# Swaps in a nanobody against the ribonuclease VapC

The surface this nanobody covered on the bacterial ribonuclease VapC consisted of a short loop and the helices around it. It offered exposed backbone, two aromatic rings, several alanines and a few polar and charged side chains.

Target sequence: MNVVDTSGWLAYFAGEPNAKHFAPALQTPQELVVPTVTLYEVFKVVLRESSESAALQAVAAMQKGTVVDLSPKLALAASKLSLQHALPMADAIILATAQAFEATLWTQDAHFKGLDGVKYVVKK

Starting nanobody: EVQLVESGGGLVQAGGSLRLSCAASGSISSALHVGWYRQAPGKQRVVVASITNGGVIFYSNSVKGRFTISRDNAKNTVYLQMNSLKPEDTAVYYCWLLGSDGSEYWGQGTQVTVSS

In silico complex, binder last:
Amino acid sequence: MNVVDTSGWLAYFAGEPNAKHFAPALQTPQELVVPTVTLYEVFKVVLRESSESAALQAVAAMQKGTVVDLSPKLALAASKLSLQHALPMADAIILATAQAFEATLWTQDAHFKGLDGVKYVVKK
Amino acid sequence: EVQLVESGGGLVQAGGSLRLSCAASGSISSALHVGWYRQAPGKQRVVVASITNGGVIFYSNSVKGRFTISRDNAKNTVYLQMNSLKPEDTAVYYCWLLGSDGSEYWGQGTQVTVSS
Repeated sequence: MNVVDTSGWLAYFAGEPNAKHFAPALQTPQELVVPTVTLYEVFKVVLRESSESAALQAVAAMQKGTVVDLSPKLALAASKLSLQHALPMADAIILATAQAFEATLWTQDAHFKGLDGVKYVVKK
Repeated sequence: EVQLVESGGGLVQAGGSLRLSCAASGSISSALHVGWYRQAPGKQRVVVASITNGGVIFYSNSVKGRFTISRDNAKNTVYLQMNSLKPEDTAVYYCWLLGSDGSEYWGQGTQVTVSS
């Protein structure tokens, strides 16, 4: 099972240098978990930086994975992770979701560097 | 192994147009991503435009509205239509392909020079 955070999705869609790092997780949609907060963040960024058409295409591609809403249980787990690791709210929700599915979290966001179950790559 | 060969570069006056082509030695229909990077003198290589196998298209802010990326899977060719060219578009343009196995492939580059 794999989770890609907002930073990884954006790098992939833009064709940035790290796109190749995230591509393997995205090619197995039956093993891909997508927190709803990640849809929100990707749509917002692409809508602002490109167009609504591009943003709709991006989230359509993301929804080929299994979309997971923020449940009460995940929200409480995310709150604990946020305090424990000094994570912003969205990052904590993404990490909590990855842990609930025993998934590998793929990211280029330094907030996750060194955490268990995280595959971190330095942004190029 | 995929080989990429760019063509269509050259010298053009500001406001002009060029169309770059990138011929691939193998099928591009299975590629995860295809695109164009550029490298201006003294600067790092940056993405200009790209398209995923799912059809998600990206343009950098500096070229949005002026450049159009397209692909022709039957001809194994990627295009970059460059309109309203500016001197700041002067760079070596590289074709880029991300293969289904995660391997990256790069062309040799084609020079685009825009004079004022």

Structures and changes in binding were all predicted by computation, and none was checked by experiment. Residues are numbered sequentially along each chain, not by an antibody scheme. Each candidate was made from the best design so far, called the parent.

1. H33Y with L98E was predicted to destabilize the complex greatly. In the parent, H33 of CDR1 hydrogen-bonded to the backbone of target Y12 and lay against Y12 and G15, while L98 of CDR3 rested on target K20. The candidate could not be placed reliably, so its contacts were unknown.

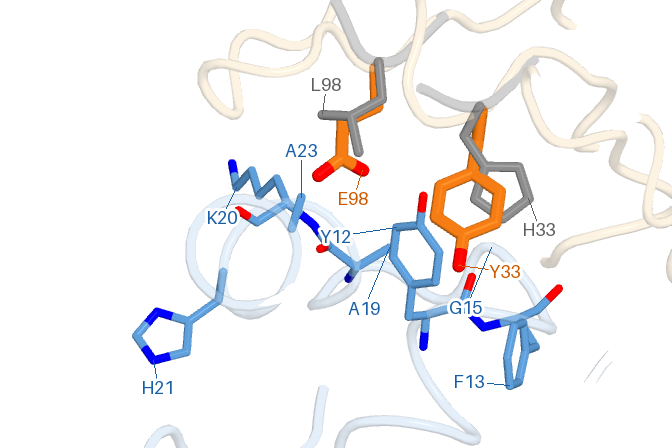
H33Y and L98E laid onto the parent's pose near target Y12, G15 and K20, with old side chains gray, new ones orange and target residues blue. Dashes in these pictures mark polar contacts in a single prediction; the discussion ignores those that don't recur across predictions.

2. L32Y and T52N were computed to be strongly unfavorable. L32 in CDR1 had leaned on target Q27, and T52 in CDR2 had just grazed target Y12. Both replacements were larger and more polar, but no dependable structure showed whether that mattered.

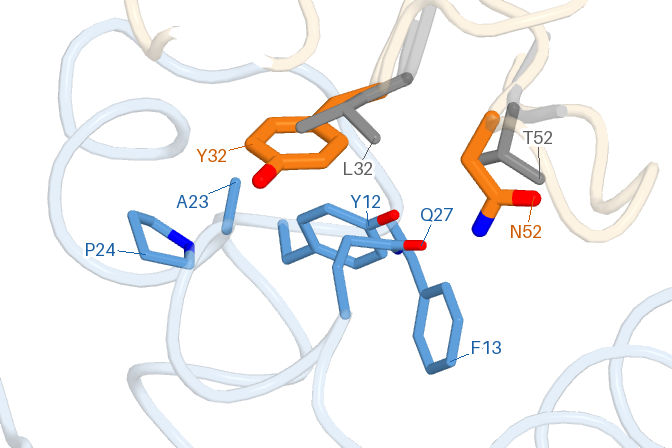
L32Y and T52N near target Y12, F13 and Q27.

3. Pairing H33I with E104S was also computed to be highly unfavorable. The swaps removed the histidine's hydrogen bond to target Y12 and the salt bridge from E104, in CDR3, to target K20. Losing two polar links at once may have been too costly, though the new arrangement was uncertain.

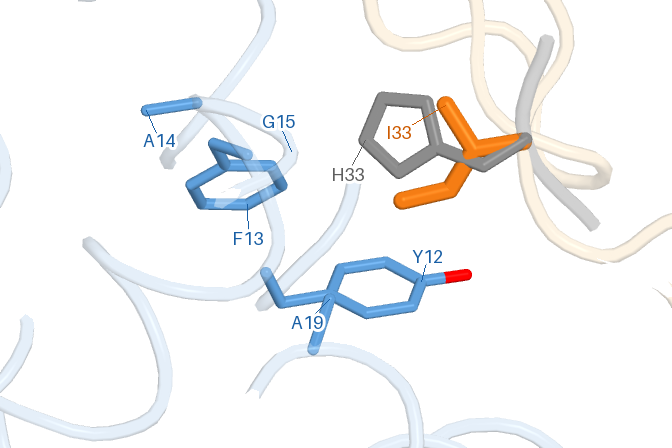
H33I beside target Y12 and G15.

4. G99A with E104D, both in CDR3, was predicted to stabilize the complex, and this candidate became the parent. Position 99 had no steady target contact before or after. Aspartate, one methylene shorter than glutamate, kept the salt bridge to target K20 but here no longer packed against it. Alanine may have stiffened the loop, or the shorter acid may have fitted better; the contacts did not settle it.

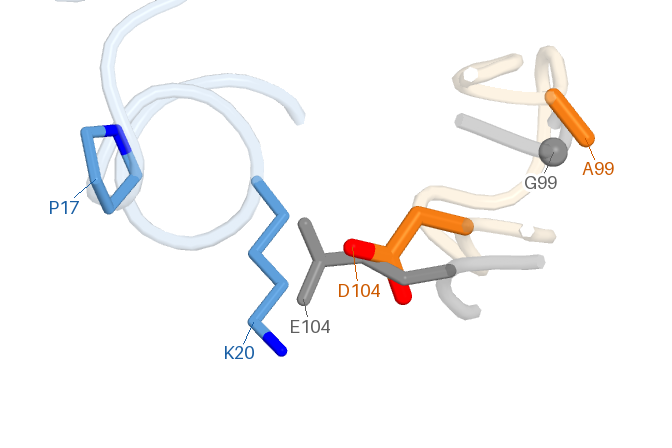
E104D and G99A with target P17 and K20.

5. G55Y and D104W were predicted to destabilize the complex severely. G55 in CDR2 had only brushed target Q57, and tryptophan could not replace the charge pairing D104 with target K20. No trustworthy pose emerged, leaving both added bulk and lost charge as possible causes.

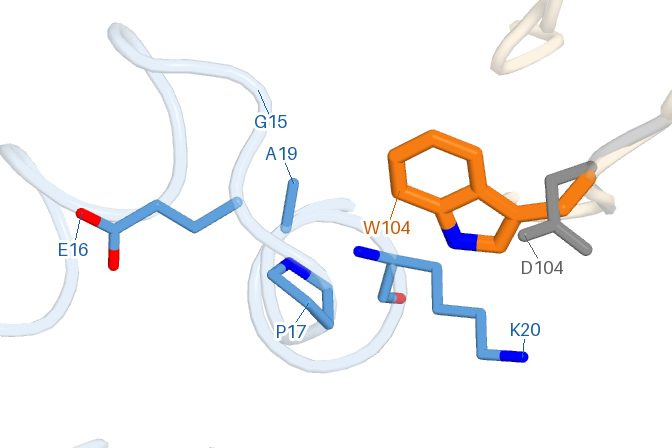
D104W laid onto the parent's pose near target P17 and K20.

6. The combination of L32Y and V56S was computed to be very unfavorable. L32 had touched target Q27, while V56 in CDR2 had nestled among target F13, Q57 and A58. Small, polar serine would probably cover that patch poorly, but the candidate's position was unresolved, and L32Y could equally have been responsible.

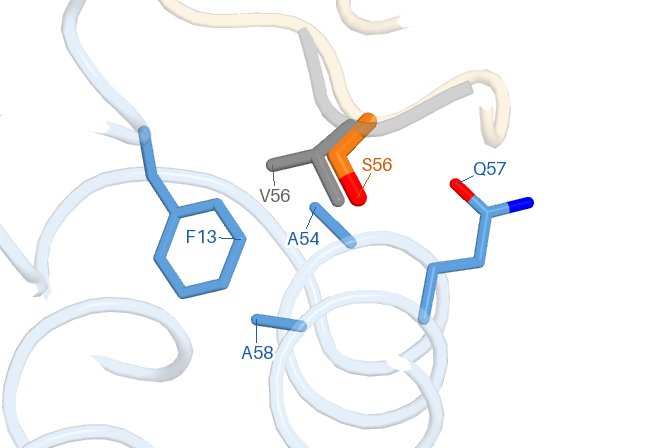
V56S overlaid on the parent's pose among target F13, Q57 and A58.

7. With S50T and L98Y, a large destabilization was predicted. The binder's S50, in CDR2, had hydrogen-bonded to the backbone of target A14, and L98 had lain across target A19 and K20. Threonine kept a hydroxyl, but both swaps added volume, which suggested crowding that no reliable model could confirm.

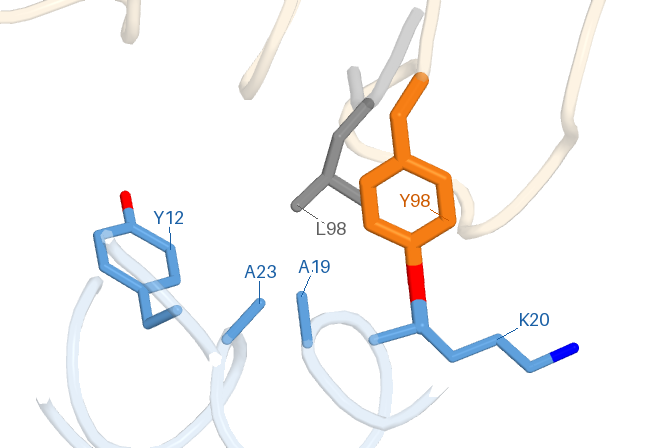
L98Y near target A19 and K20.

8. H33R plus L98M was computed to be strongly unfavorable. In this parent, H33 hydrogen-bonded to the backbone of target Y12, F13 and G15, and L98 covered target A19 and K20. A long, charged arginine might struggle to mimic that compact network, although the candidate's own contacts could not be established.

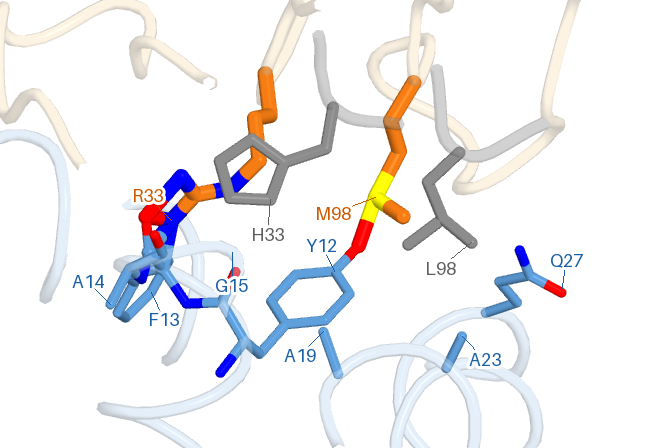
H33R and L98M with target Y12, F13, G15 and A19.

9. H33V and S50T together were predicted to destabilize the complex sharply. Both positions had bonded to target backbone between Y12 and G15. Valine's side chain could make no such bond, and threonine's extra methyl may have displaced its hydroxyl. No convincing pose was found.

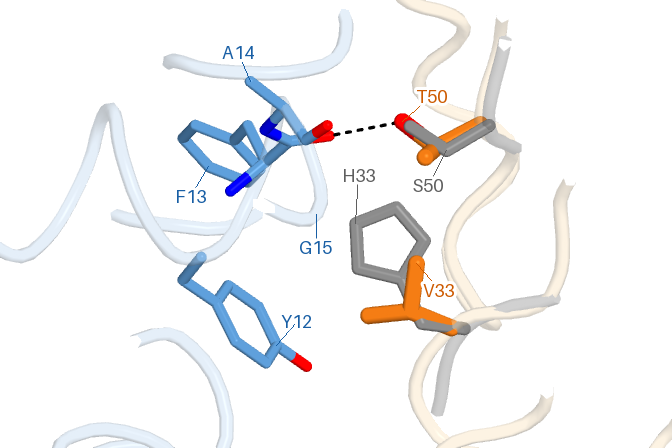
H33V and S50T along target Y12, F13, A14 and G15.

10. H33I with I57D was computed to be favorable, and both swaps were carried forward. I33 gave up the histidine's hydrogen bonds and packed against target Y12 and G15. In CDR2, D57 kept the backbone hydrogen bond to the target's S50 and added a second bond to that serine. H33I had fared badly alongside E104S in candidate 3, so the retained salt bridge or the new bond may have made the difference, but neither swap was tested alone.

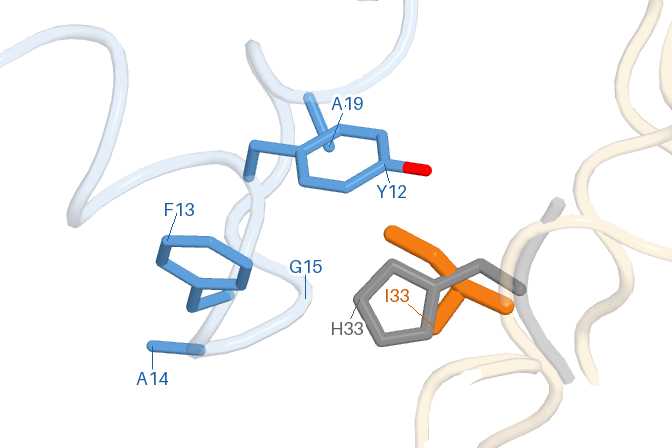
H33I against target Y12, F13 and G15.

11. T52I and W96V were predicted to destabilize the new parent's complex greatly. T52 had rested on target F13, and W96 in CDR3 on target G15. Glycine leaves backbone open to a broad, flat ring, and valine probably could not cover as much. Without a credible structure, T52I remained suspect too.

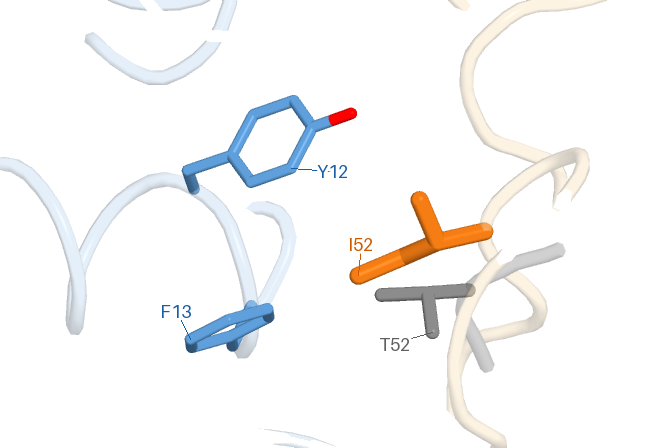
T52I beside target Y12 and F13.

12. The pair T52V and V56E was computed to be highly unfavorable. Both parent residues had contacted target F13. Valine resembles threonine in shape but lacks its hydroxyl, while glutamate brought charge to a largely nonpolar patch. That mismatch was a plausible cause, though the binding geometry was left undetermined.

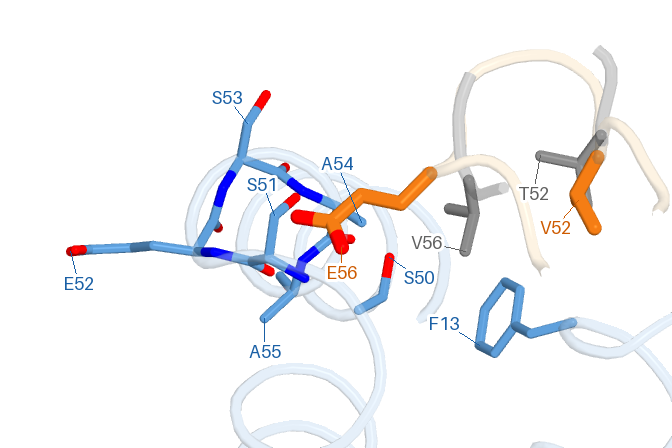
V56E and T52V laid onto the parent's pose near target F13 and A54.

13. For S50P with G102E, the prediction was a major destabilization. Proline removed the hydroxyl from the binder serine that had bonded to target A14, and may also have distorted CDR2. G102 in CDR3 had scarcely reached target K20, and the model was too uncertain to show whether glutamate paired with it.

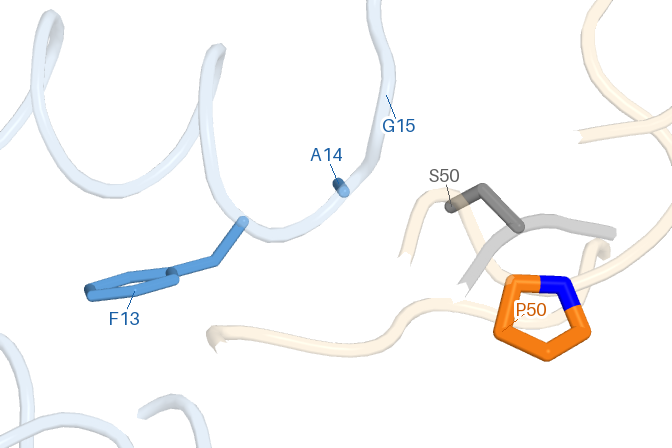
S50P overlaid on the parent's pose beside target F13, A14 and G15.

14. V56T and L98I were computed to be very unfavorable, despite changing size little. Threonine put a hydroxyl where valine had met target F13, Q57 and A58, and isoleucine moved the branch of the side chain covering target A19 and K20. No reliable placement was available to explain so large a loss.

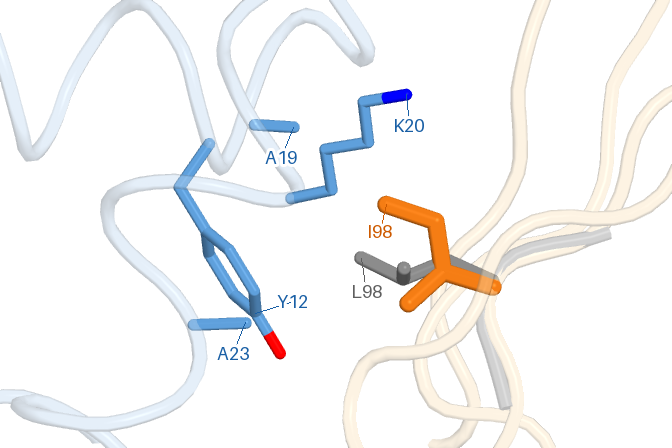
L98I laid onto the parent's pose near target A19 and K20.

15. L32F with L98I was predicted to destabilize the complex. F32 reached target Y12, A23 and L26 as well as Q27, and I98 still touched target A19 and K20. Binder T52 and N53 also gained contacts with target Y12. However, I33 lost target G15, the binder's S50 lost its bond to target A14, and V56 lost target A58. The larger ring may have shifted the nanobody off the loop, trading valuable contacts for lesser ones. Because L98I was compatible with a defined pose here, V56T seemed the likelier culprit in candidate 14.

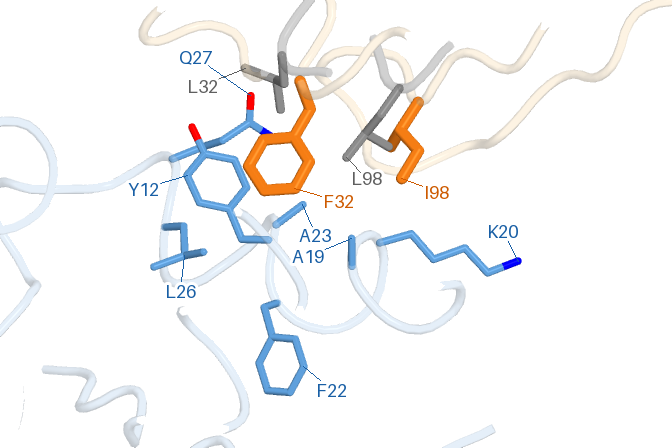
L32F and L98I with target Y12, K20, A23, L26 and Q27.

16. I33G combined with D57I was computed to be strongly unfavorable. Glycine removed the side chain lying against target Y12 and G15, and isoleucine could offer no side-chain hydrogen bond to the target's S50. Either loss could have mattered, and the candidate had no well-defined position on the target.

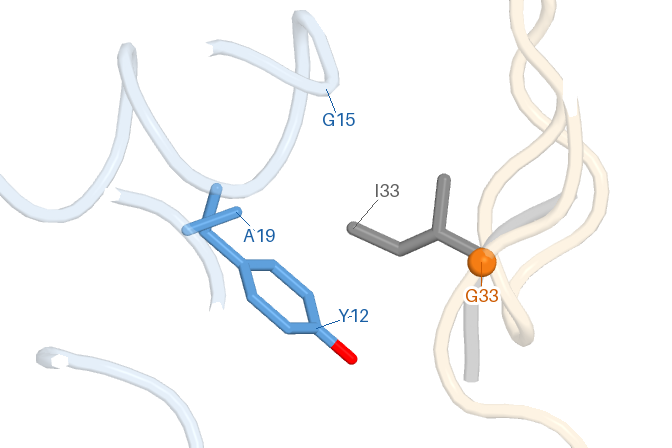
I33G overlaid on the parent's pose near target Y12 and G15.

17. L32Y and F58D were predicted to destabilize the complex severely. L32 had met target Q27, and F58 in CDR2 had covered target A14, whose methyl group would be a poor partner for aspartate. The new contacts were unknown, and since every candidate carrying L32Y had fared badly, F58D could not be singled out.

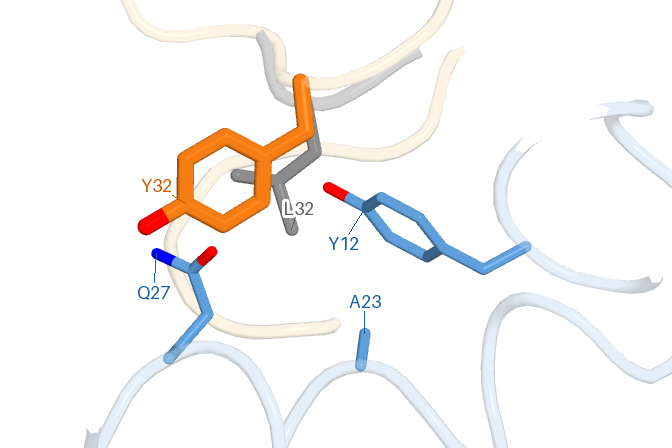
L32Y laid onto the parent's pose near target Y12, A23 and Q27.

The best design overall was candidate 10, carrying H33I, I57D, G99A and E104D. It was computed to be far more favorable than the starting nanobody, with moderate confidence in its predicted interface.

Final sequence: EVQLVESGGGLVQAGGSLRLSCAASGSISSALIVGWYRQAPGKQRVVVASITNGGVDFYSNSVKGRFTISRDNAKNTVYLQMNSLKPEDTAVYYCWLLASDGSDYWGQGTQVTVSS

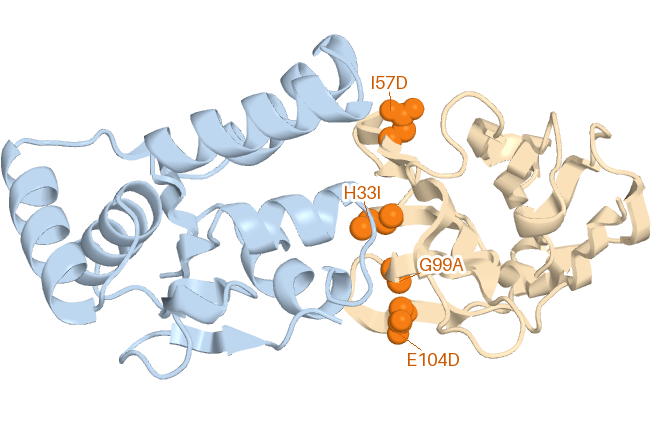
The final complex, with the target pale blue, the binder pale orange and side chains that differ from the start as orange spheres.

The predictions favored a binder fitted closely to the target from Y12 to G15. On the nanobody, that meant isoleucine at 33, aromatic rings at 58 and 96 over target A14 and G15, and hydrogen bonds from S50 and framework Y37 to the target's backbone. Nearby, compact T52 and nonpolar V56 met target F13, and leucines at 32 and 98 rested on target Q27 and on A19 and K20, respectively. Polar links completed the site: D104 to target K20, D57 to target S50, and framework K64 to the backbone of target E49.

Because the swaps came in pairs, the warnings for single positions were inferences. The predictions disfavored candidates with aromatics at binder position 32, polar or charged residues at 56, substitutes for S50, T52 or L98, no ring at 58 or 96, or no acid at 104. Extra contacts elsewhere did not appear to repay a looser modelled fit around target A14 and G15.